# A nanobody against a clostridial plasmid stabilization protein

Picture a glutamate on a helix, its negative charge met by an arginine and a tyrosine from a nanobody. Beside it runs a row of acidic side chains, and nearby lies a hydrophobic patch edged with positive charge. This is our site, on a plasmid stabilization protein from Clostridia.

Here is the target sequence: MEYKIQFTEKCLEDIEDACQYIKEKLKEENAANRLRIKIKDSVKGLSISPEMYAKTEKFDRLENEYRRIPIDNYVLLYTVNKKRNTVYIVHFYYGGRNYLEGLI

And here is the starting nanobody, 125 residues long: QVQLVETGGGLVQAGGSLRLSCAASGRTSIIDTMAWFRQAPGTEREFVALIKKSGDINYADSVKGRFVISRDNDKNMAYLQMNSLKSEDTAIYYCGAATSLTFEPLESPEAYRYWGQGTQVTVSS

Here is the predicted structure of the unmutated complex.
């Protein structure tokens, strides 16, 4: 059974903001396009194997179980809702920052 | 976060022309693809035309050569010029918007995260 993949509105905005920064401020449009491709490829596999990425250890005690996908210097954070058969992609942020800051 | 509003529908004689407009508002930077779909009574929503932010265009076979889709990225507008209209073009026309992160085919309604309310096009003989 395949899971649906849903990005939150915030996650979509974070991805677009990162890509626009790379394109406009760093003048690296091809790198921004490659980042979009890497994001899609990474999350596509979750439809079949939603638990393939490591859990976030600091969130084990939260009501929702979160997992992380490293993509270049960025992190995608997602959760799996088995009752809804859906993977929610909830945050995208620069990996050199503490990804827990947005959640704690 | 994105809202779409269609305008330009109406009654037109066969062989005539209409131009539909779709205005996007809100966080429009996340929109990659804008498209037109249509739905006649008793049918499913049918793909008409799409245009990507890049300028790439695709048309349904039934409208190719008669309809022209265009886009103004600065104004966040999409347009559908409909020429040589036929009675079978009678439908409610919907504007849809998709992000670059969709996994569904862009000719499928399931690819589109945001929709307008629709505008009626009626072609009389």
């Amino acid at each position: 059974m395949e899971y649906k993949i849903q990005f939150t509105e915030k996650c979509l905005e974070d991805i677009e903001d990162a890509c626009q920064y790379i394109k406009e401020k760093l003048k690296e449009e091809n790198a921004a396009n490659r980042l979009r491709i890497k994001i899609k490829d990474s999350v596509k596999g979750l439809s079949i194997s939603p638990e393939m990425y490591a859990k976030t250890e600091k969130f084990d005690r939260l009501e929702n179980e979160y997992r992380r996908i490293p993509i270049d210097n960025y992190v995608l954070l997602y959760t799996v809702n088995k009752k809804r058969n859906t993977v929610y992609i909830v945050h995208f942020y620069y990996g050199g920052r503490n990804y827990l800051e947005g959640l704690i | 976060q994105v809202q779409l509003v269609e305008t330009g529908g109406g009654l037109v004689q066969a062989g005539g022309s209409l131009r539909l407009s779709c205005a996007a508002s809100g966080r429009t930077s996340i929109i990659d693809t804008m498209a037109w779909f249509r739905q006649a009574p008793g049918t499913e929503r049918e793909f008409v035309a799409l245009i990507k932010k890049s300028g790439d265009i695709n048309y349904a076979d039934s409208v190719k050569g008669r309809f022209v889709i265009s886009r103004d990225n600065d104004k966040n507008m999409a347009y559908l010029q409909m020429n040589s209209l036929k009675s079978e073009d009678t439908a409610i026309y919907y504007c849809g918007a998709a992000t670059s992160l969709t996994f569904e085919p862009l000719e499928s309604p399931e690819a589109y995260r945001y929709w307008g309310q629709g505008t009626q096009v009626t072609v009389s003989s």

Every structure and binding outcome that follows comes from a predictive model, and none from experiment. Residues are numbered sequentially along each chain, without an antibody numbering scheme.

That glutamate is the target's Glu9, and its partners are Arg113 and Tyr114 in the binder's CDR3 loop. From the same loop, Leu101 and Phe103 lie on the hydrophobic patch, while CDR1 faces the target's acidic Glu13, Glu16 and Asp17. We compare each mutant with the parent sequence, meaning the best design up to that point.

## CDR3, the hydrophobic patch and Glu9

We begin by changing leucine 101 to alanine, and the mutant scores below the parent sequence. Leucine rests against the target's Phe7, Ile15 and Lys40, whereas alanine reaches only Phe7. The binder shifts, Arg27 loses its salt bridge to the target's Asp17, and Arg113 lets go of the target's Glu9 and Leu12. A long side chain here seems to help seat the whole nanobody.

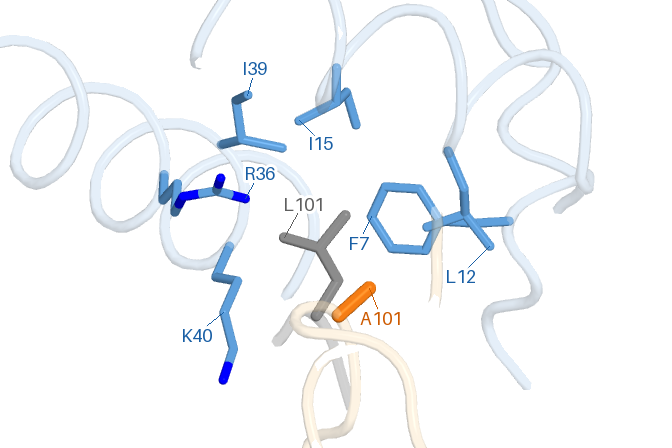
Leucine 101 to alanine near Phe7, Ile15 and Lys40, with the old side chain in gray, the new one in orange and target residues in blue. Dashes in these pictures mark polar contacts in a single prediction; the text follows the consensus of the predictions, so the two can differ.

Next comes tyrosine 114 to serine, and the predicted effect is negative. Tyrosine both lies against the target's Glu9 and hydrogen bonds to it. Serine makes no lasting contact, presumably because its hydroxyl sits too close to the backbone to cross the gap.

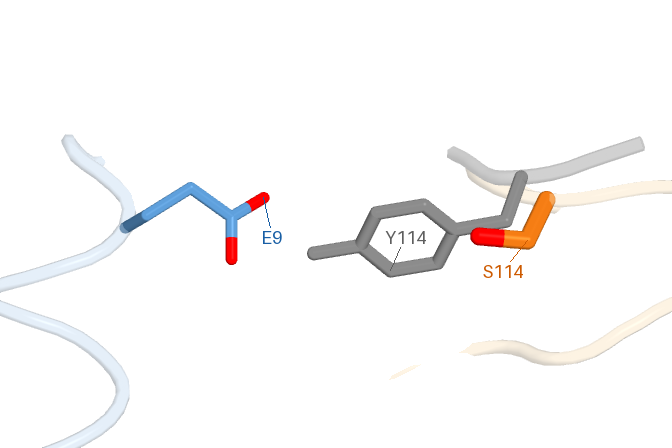
Tyrosine 114 to serine, shown with the target's Glu9.

With phenylalanine 103 to leucine, the mutant outperforms the parent sequence in silico. Leucine keeps the ring's contacts with the target's Ile5, Lys40 and Val43, giving up Lys44. Along the loop, Ser100 gains a hydrogen bond to the target's Arg36 and Leu101 reaches Leu12, though Thr102 loses its backbone hydrogen bond to Lys40. Perhaps a smaller, still hydrophobic side chain lets the loop settle more comfortably. We carry Leu103 forward.

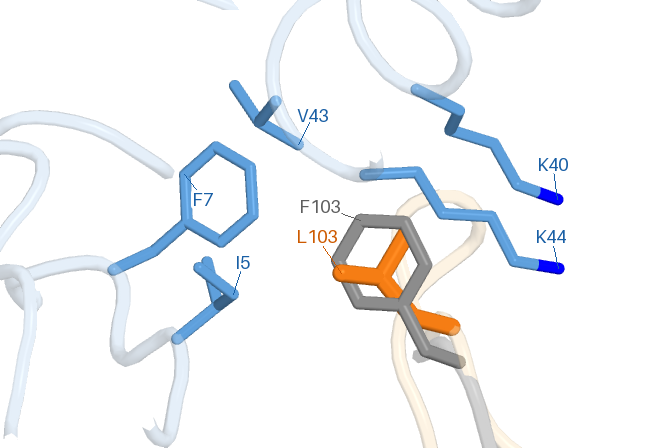
Phenylalanine 103 to leucine among the target's Ile5, Phe7, Lys40, Val43 and Lys44.

Take that leucine 103 to proline, and the model finds the design far less likely to bind. Proline holds on to none of the target's Ile5, Lys40 and Val43, and the new contacts of the binder's Ser100 and Leu101 vanish too. Its ring has little reach and restricts the backbone, which may unsettle the neighboring residues.

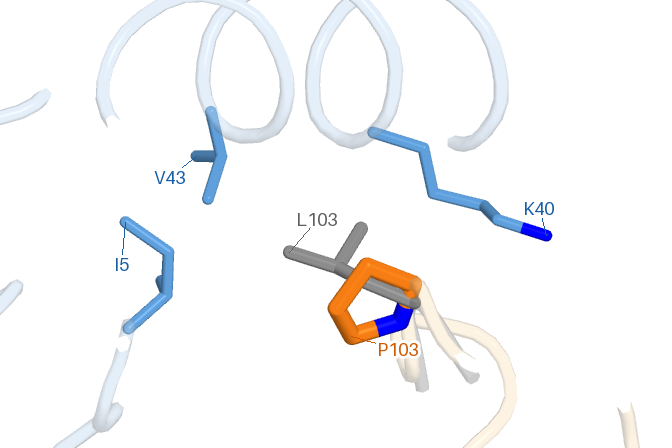
Leucine 103 to proline beside the target's Ile5, Lys40 and Val43.

Over in CDR1, serine 29 to proline scores about level with the parent sequence. Both residues merely graze the target's Glu16, so there is apparently little to lose at this position. We keep the serine.

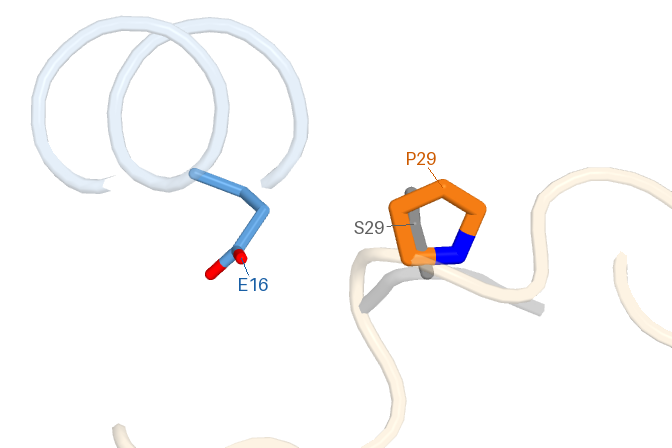
Serine 29 to proline next to the target's Glu16.

Tyrosine 114 to leucine scores far below the parent sequence. Leucine cannot form the tyrosine's hydrogen bond to the target's Glu9, and it finds no other stable contact. The binder also loses the salt bridge from Arg113 to Glu9 and the contact of Ile30 with Glu16. Hydrophobic bulk looks like a poor answer to a carboxylate.

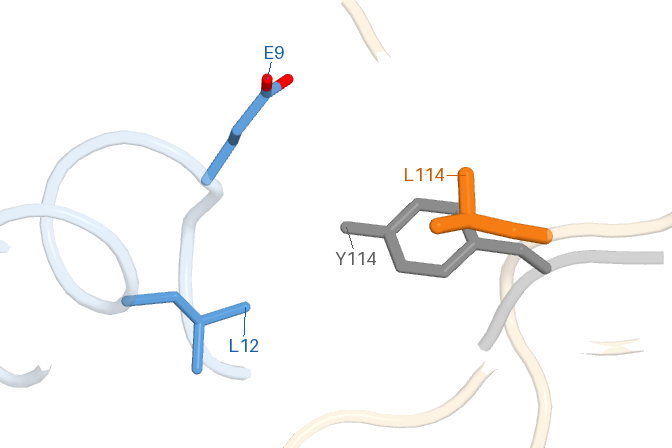
Tyrosine 114 to leucine near the target's Glu9 and Leu12.

For tyrosine 114 to aspartate, the predicted effect is negative. Aspartate is short and carries the same charge as the target's Glu9, so it is an unlikely partner, and it stays clear of the target. The same Arg113 and Ile30 contacts disappear. The binder's Arg27 picks up a salt bridge to Glu9, evidently without making up the difference.

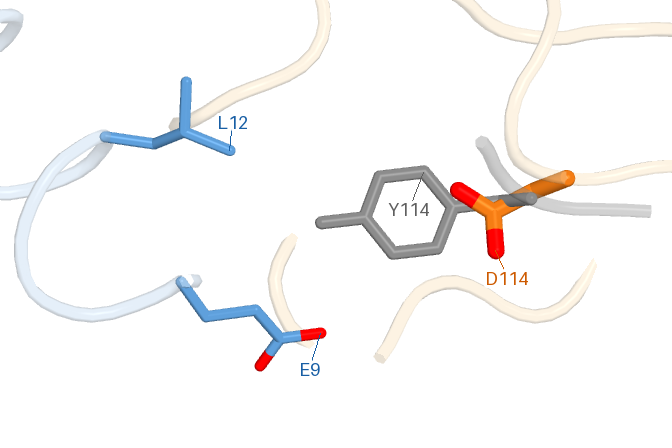
Tyrosine 114 to aspartate, with the target's Glu9 and Leu12.

Now arginine 113 to tryptophan, which underperforms by a wide margin in silico. Arginine forms a salt bridge with the target's Glu9, hydrogen bonds to the backbone of Phe7 and leans on Leu12. Tryptophan lies against Phe7 and Leu12 but makes neither polar interaction. The likely lesson is that this spot calls for the charge and hydrogen bonding of arginine's tip.

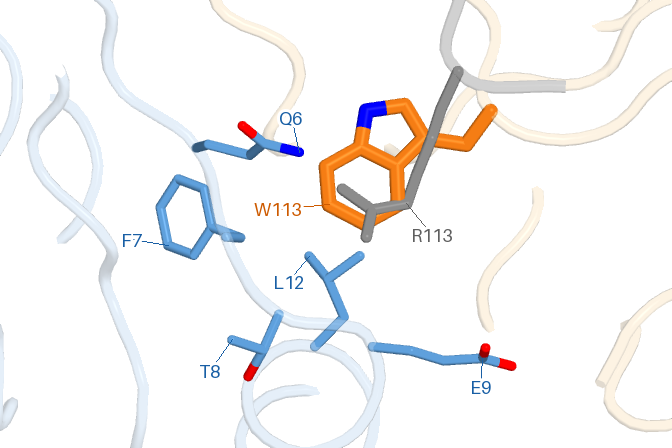
Arginine 113 to tryptophan beside the target's Phe7, Glu9 and Leu12.

## Around Arg36 and the acidic helix

Changing serine 100 to arginine leaves the prediction essentially unchanged. Serine hydrogen bonds to the target's Arg36, while the new arginine lies against it, bringing like charges together. The added contact may offset the repulsion, or the position may simply be permissive. The parent sequence stays.

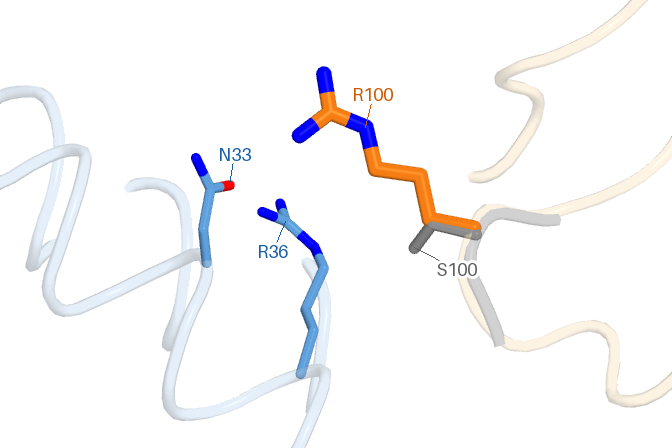
Serine 100 to arginine near the target's Asn33 and Arg36.

A double mutant, arginine 27 to glycine with serine 100 to valine, is less likely to bind, by the model. Glycine gives up the salt bridges to the target's Glu13 and Asp17, and valine trades the hydrogen bond to Arg36 for simple contact. The binder's Ile30 also leaves Glu16, and Arg113 loses its bridge to Glu9. Removing a positive charge from an acidic surface is a plausible cause, but we cannot separate the two replacements.

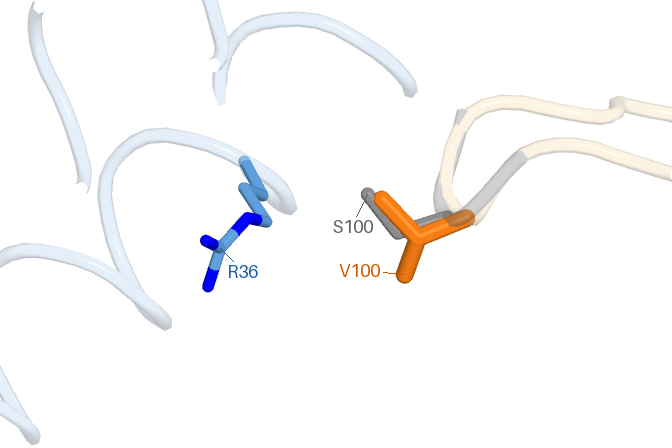
Serine 100 to valine, one replacement of the pair, beside the target's Arg36.

Serine 29 to arginine, together with leucine 101 to glutamate, scores about the same as the parent sequence. Arg29 forms a salt bridge to the target's Asp17. Glu101 forms one to Arg36 and stays on Phe7, Leu12 and Ile15, but drops leucine's contacts with Ile39 and Lys40. Meanwhile the binder's Arg27 gains Glu9, Arg113 loses Glu9 and Leu12, and Ile30 loses Glu16. Gains and losses seem to cancel, and we keep neither replacement.

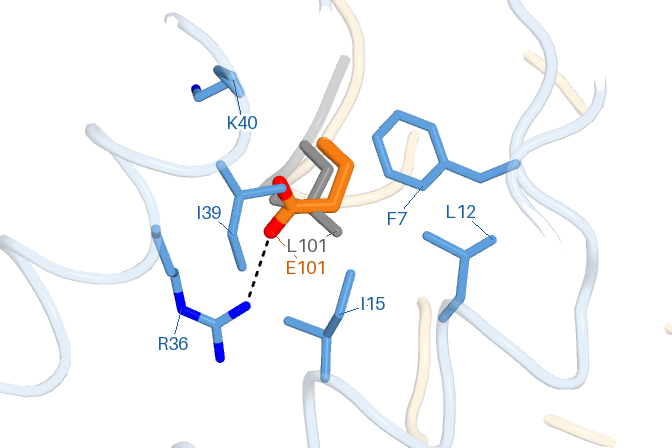
Leucine 101 to glutamate among the target's Phe7, Leu12, Ile15, Arg36, Ile39 and Lys40.

Pair serine 29 to arginine with threonine 99 to isoleucine, and the predicted effect is neutral. Arg29 again reaches the target's Asp17, and isoleucine touches Leu12 as threonine does. The binder's Arg27 takes over the salt bridge to Glu9 from Arg113, Ile30 exchanges Glu16 for Glu9, and Leu101 loses Leu12. This looks like a reshuffling of partners with no net gain, so the parent sequence stands.

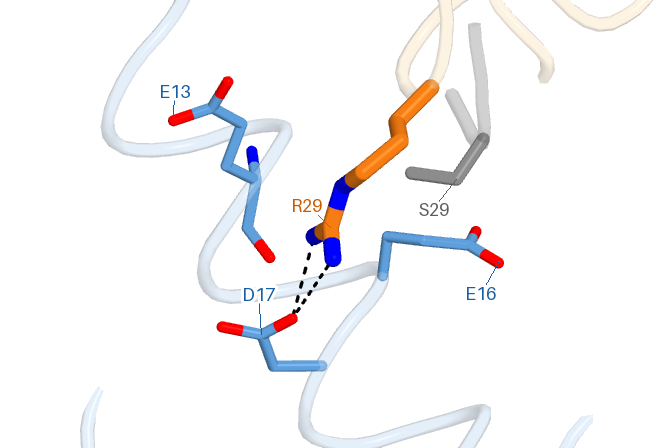
Serine 29 to arginine facing the target's Glu13, Glu16 and Asp17.

Isoleucine 30 to arginine underperforms the parent sequence in silico. Isoleucine lies across the target's Leu12, Glu13 and Glu16. Arginine gives up Glu13 and adds salt bridges to Glu9 and Glu16, which sounds attractive. In CDR3, however, Thr99 and Leu101 come off Leu12 and Ser100 loses its bond to Arg36, although Thr102 regains Lys40. Possibly a charged group at position 30 disturbs the hydrophobic packing around Leu12.

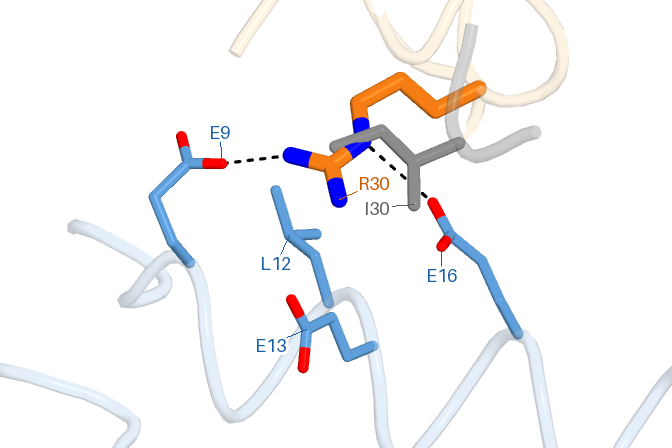
Isoleucine 30 to arginine, with the target's Glu9, Leu12, Glu13 and Glu16.

## The surface from Ile5 to Lys44

With leucine 103 to histidine, the design falls far below the parent sequence. Histidine hydrogen bonds to the backbone of the target's Lys40 and lies against Lys40 and Lys44, but abandons Ile5 and Val43. The binder's Thr102 recovers its bond to Lys40, while Leu101 loses Leu12. Added hydrogen bonds appear to be poor compensation for uncovering hydrophobic surface.

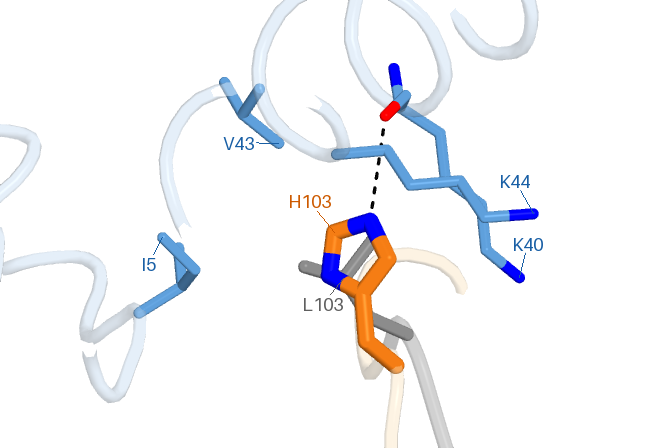
Leucine 103 to histidine among the target's Ile5, Lys40, Val43 and Lys44.

Leucine 103 to asparagine makes binding less likely in the model. Asparagine is close to leucine in size but polar, and it only brushes the target's Lys40, Val43 and Lys44, missing Ile5. The binder's Lys53 gains a salt bridge to Glu16, as Ile30 leaves that residue and Arg113 loses its bridge to Glu9. Size alone does not seem to satisfy position 103.

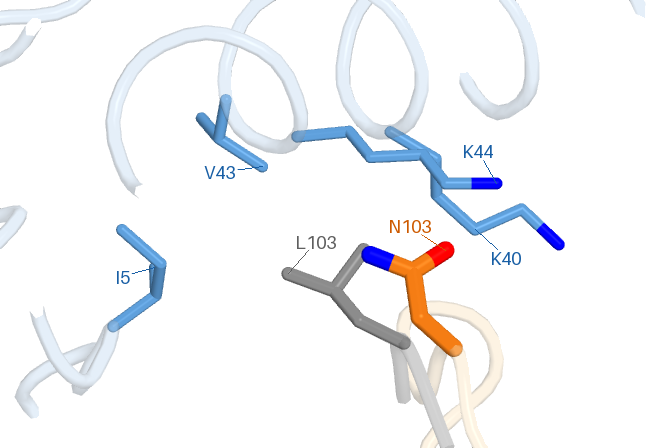
Leucine 103 to asparagine, shown with the target's Ile5, Lys40, Val43 and Lys44.

## On either side of Leu12

For isoleucine 30 to methionine, the predicted effect is positive. Methionine touches the same target residues, Leu12, Glu13 and Glu16, so its own contacts do not explain the gain. Around it, new hydrogen bonds link the binder's Gln1 to Glu13, Ser29 to Glu16 and Thr102 to Lys40, while Thr99 leaves Leu12 and Ser100 loses its bond to Arg36. A flexible, uncharged side chain may let the loops sit more favorably. Met30 joins Leu103 in the parent sequence.

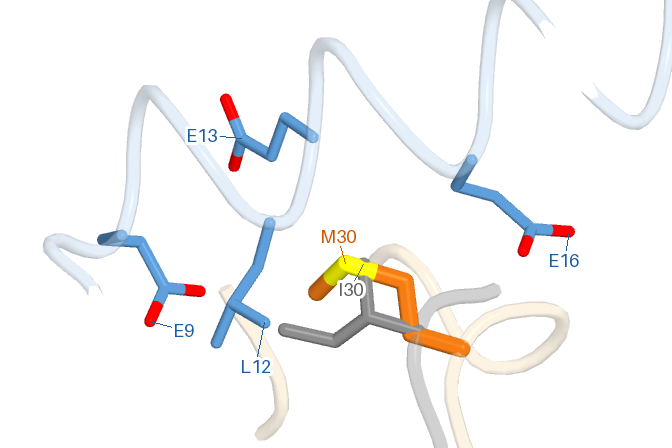
Isoleucine 30 to methionine near the target's Glu9, Leu12, Glu13 and Glu16.

Tyrosine 114 to phenylalanine is far less likely to bind, by the model. Only a hydroxyl is removed, yet both the hydrogen bond and the ring's contact with the target's Glu9 go. The binder's Arg113 loses its salt bridge there, and Met30 slips off Glu13. Taken with serine, leucine and aspartate, this suggests that the position needs a hydrogen bond donor held at tyrosine's reach.

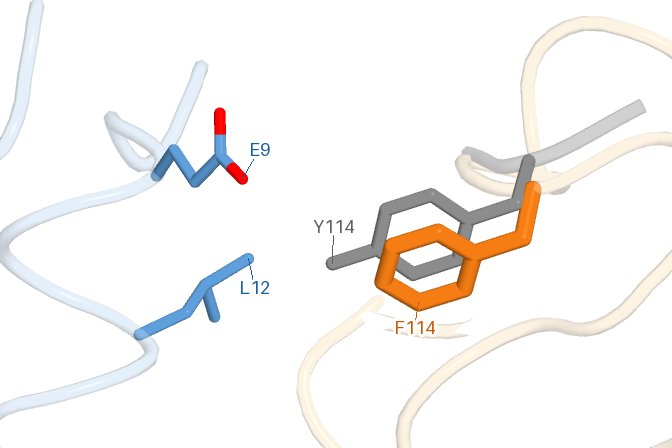
Tyrosine 114 to phenylalanine beside the target's Glu9 and Leu12.

Serine 100 to tryptophan, combined with leucine 101 to methionine, scores above the parent sequence. Tryptophan keeps the backbone hydrogen bond that serine now makes to the target's Lys40, and adds contact with Arg36, a natural pairing for an aromatic ring. Methionine covers the same target residues that leucine does in this parent: Phe7, Leu12, Ile15, Arg36, Ile39 and Lys40. The binder's Ser29 also settles against Glu16. Either replacement could be responsible, and we carry both forward.

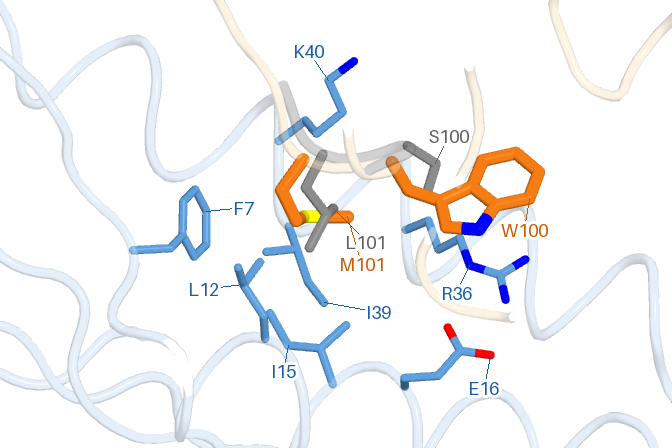
Serine 100 to tryptophan and leucine 101 to methionine, with the target's Phe7, Leu12, Ile15, Glu16, Arg36, Ile39 and Lys40.

## The whole interface

That mutant is the best design overall. With Met30, Trp100, Met101 and Leu103, it far outperforms the starting nanobody in silico, and the model is confident in its interface.

Its sequence is: QVQLVETGGGLVQAGGSLRLSCAASGRTSMIDTMAWFRQAPGTEREFVALIKKSGDINYADSVKGRFVISRDNDKNMAYLQMNSLKSEDTAIYYCGAATWMTLEPLESPEAYRYWGQGTQVTVSS

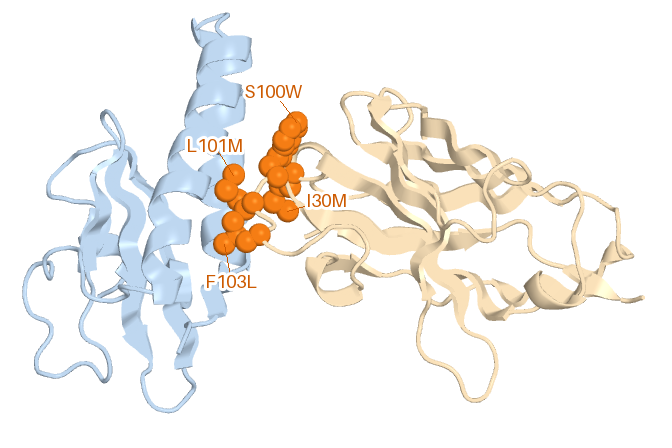
The final complex, with the target in pale blue, the binder in pale orange and side chains that differ from the start as orange spheres.

So what does this target want? At its Glu9, the predictions favor the binder's Arg113 and Tyr114, an arginine that also bonds to the Phe7 backbone and a tyrosine with its hydroxyl intact. Every replacement tried at either position lowers the predicted chance of binding.

On the hydrophobic patch, they favor a long side chain at binder position 101 and leucine at 103. The best design uses Met101, with Trp100 against the target's Arg36, though those two are tested only together. Avoid alanine at 101, and proline or polar residues at 103.

Along the acidic helix, the predictions favor flexible, nonpolar methionine at binder position 30 and, less certainly, keeping Arg27 opposite the target's Glu13 and Asp17. Position 29 appears tolerant. Be wary of adding charges just because opposite charges are nearby: in these models, no mutant that introduces a charged side chain comes out ahead.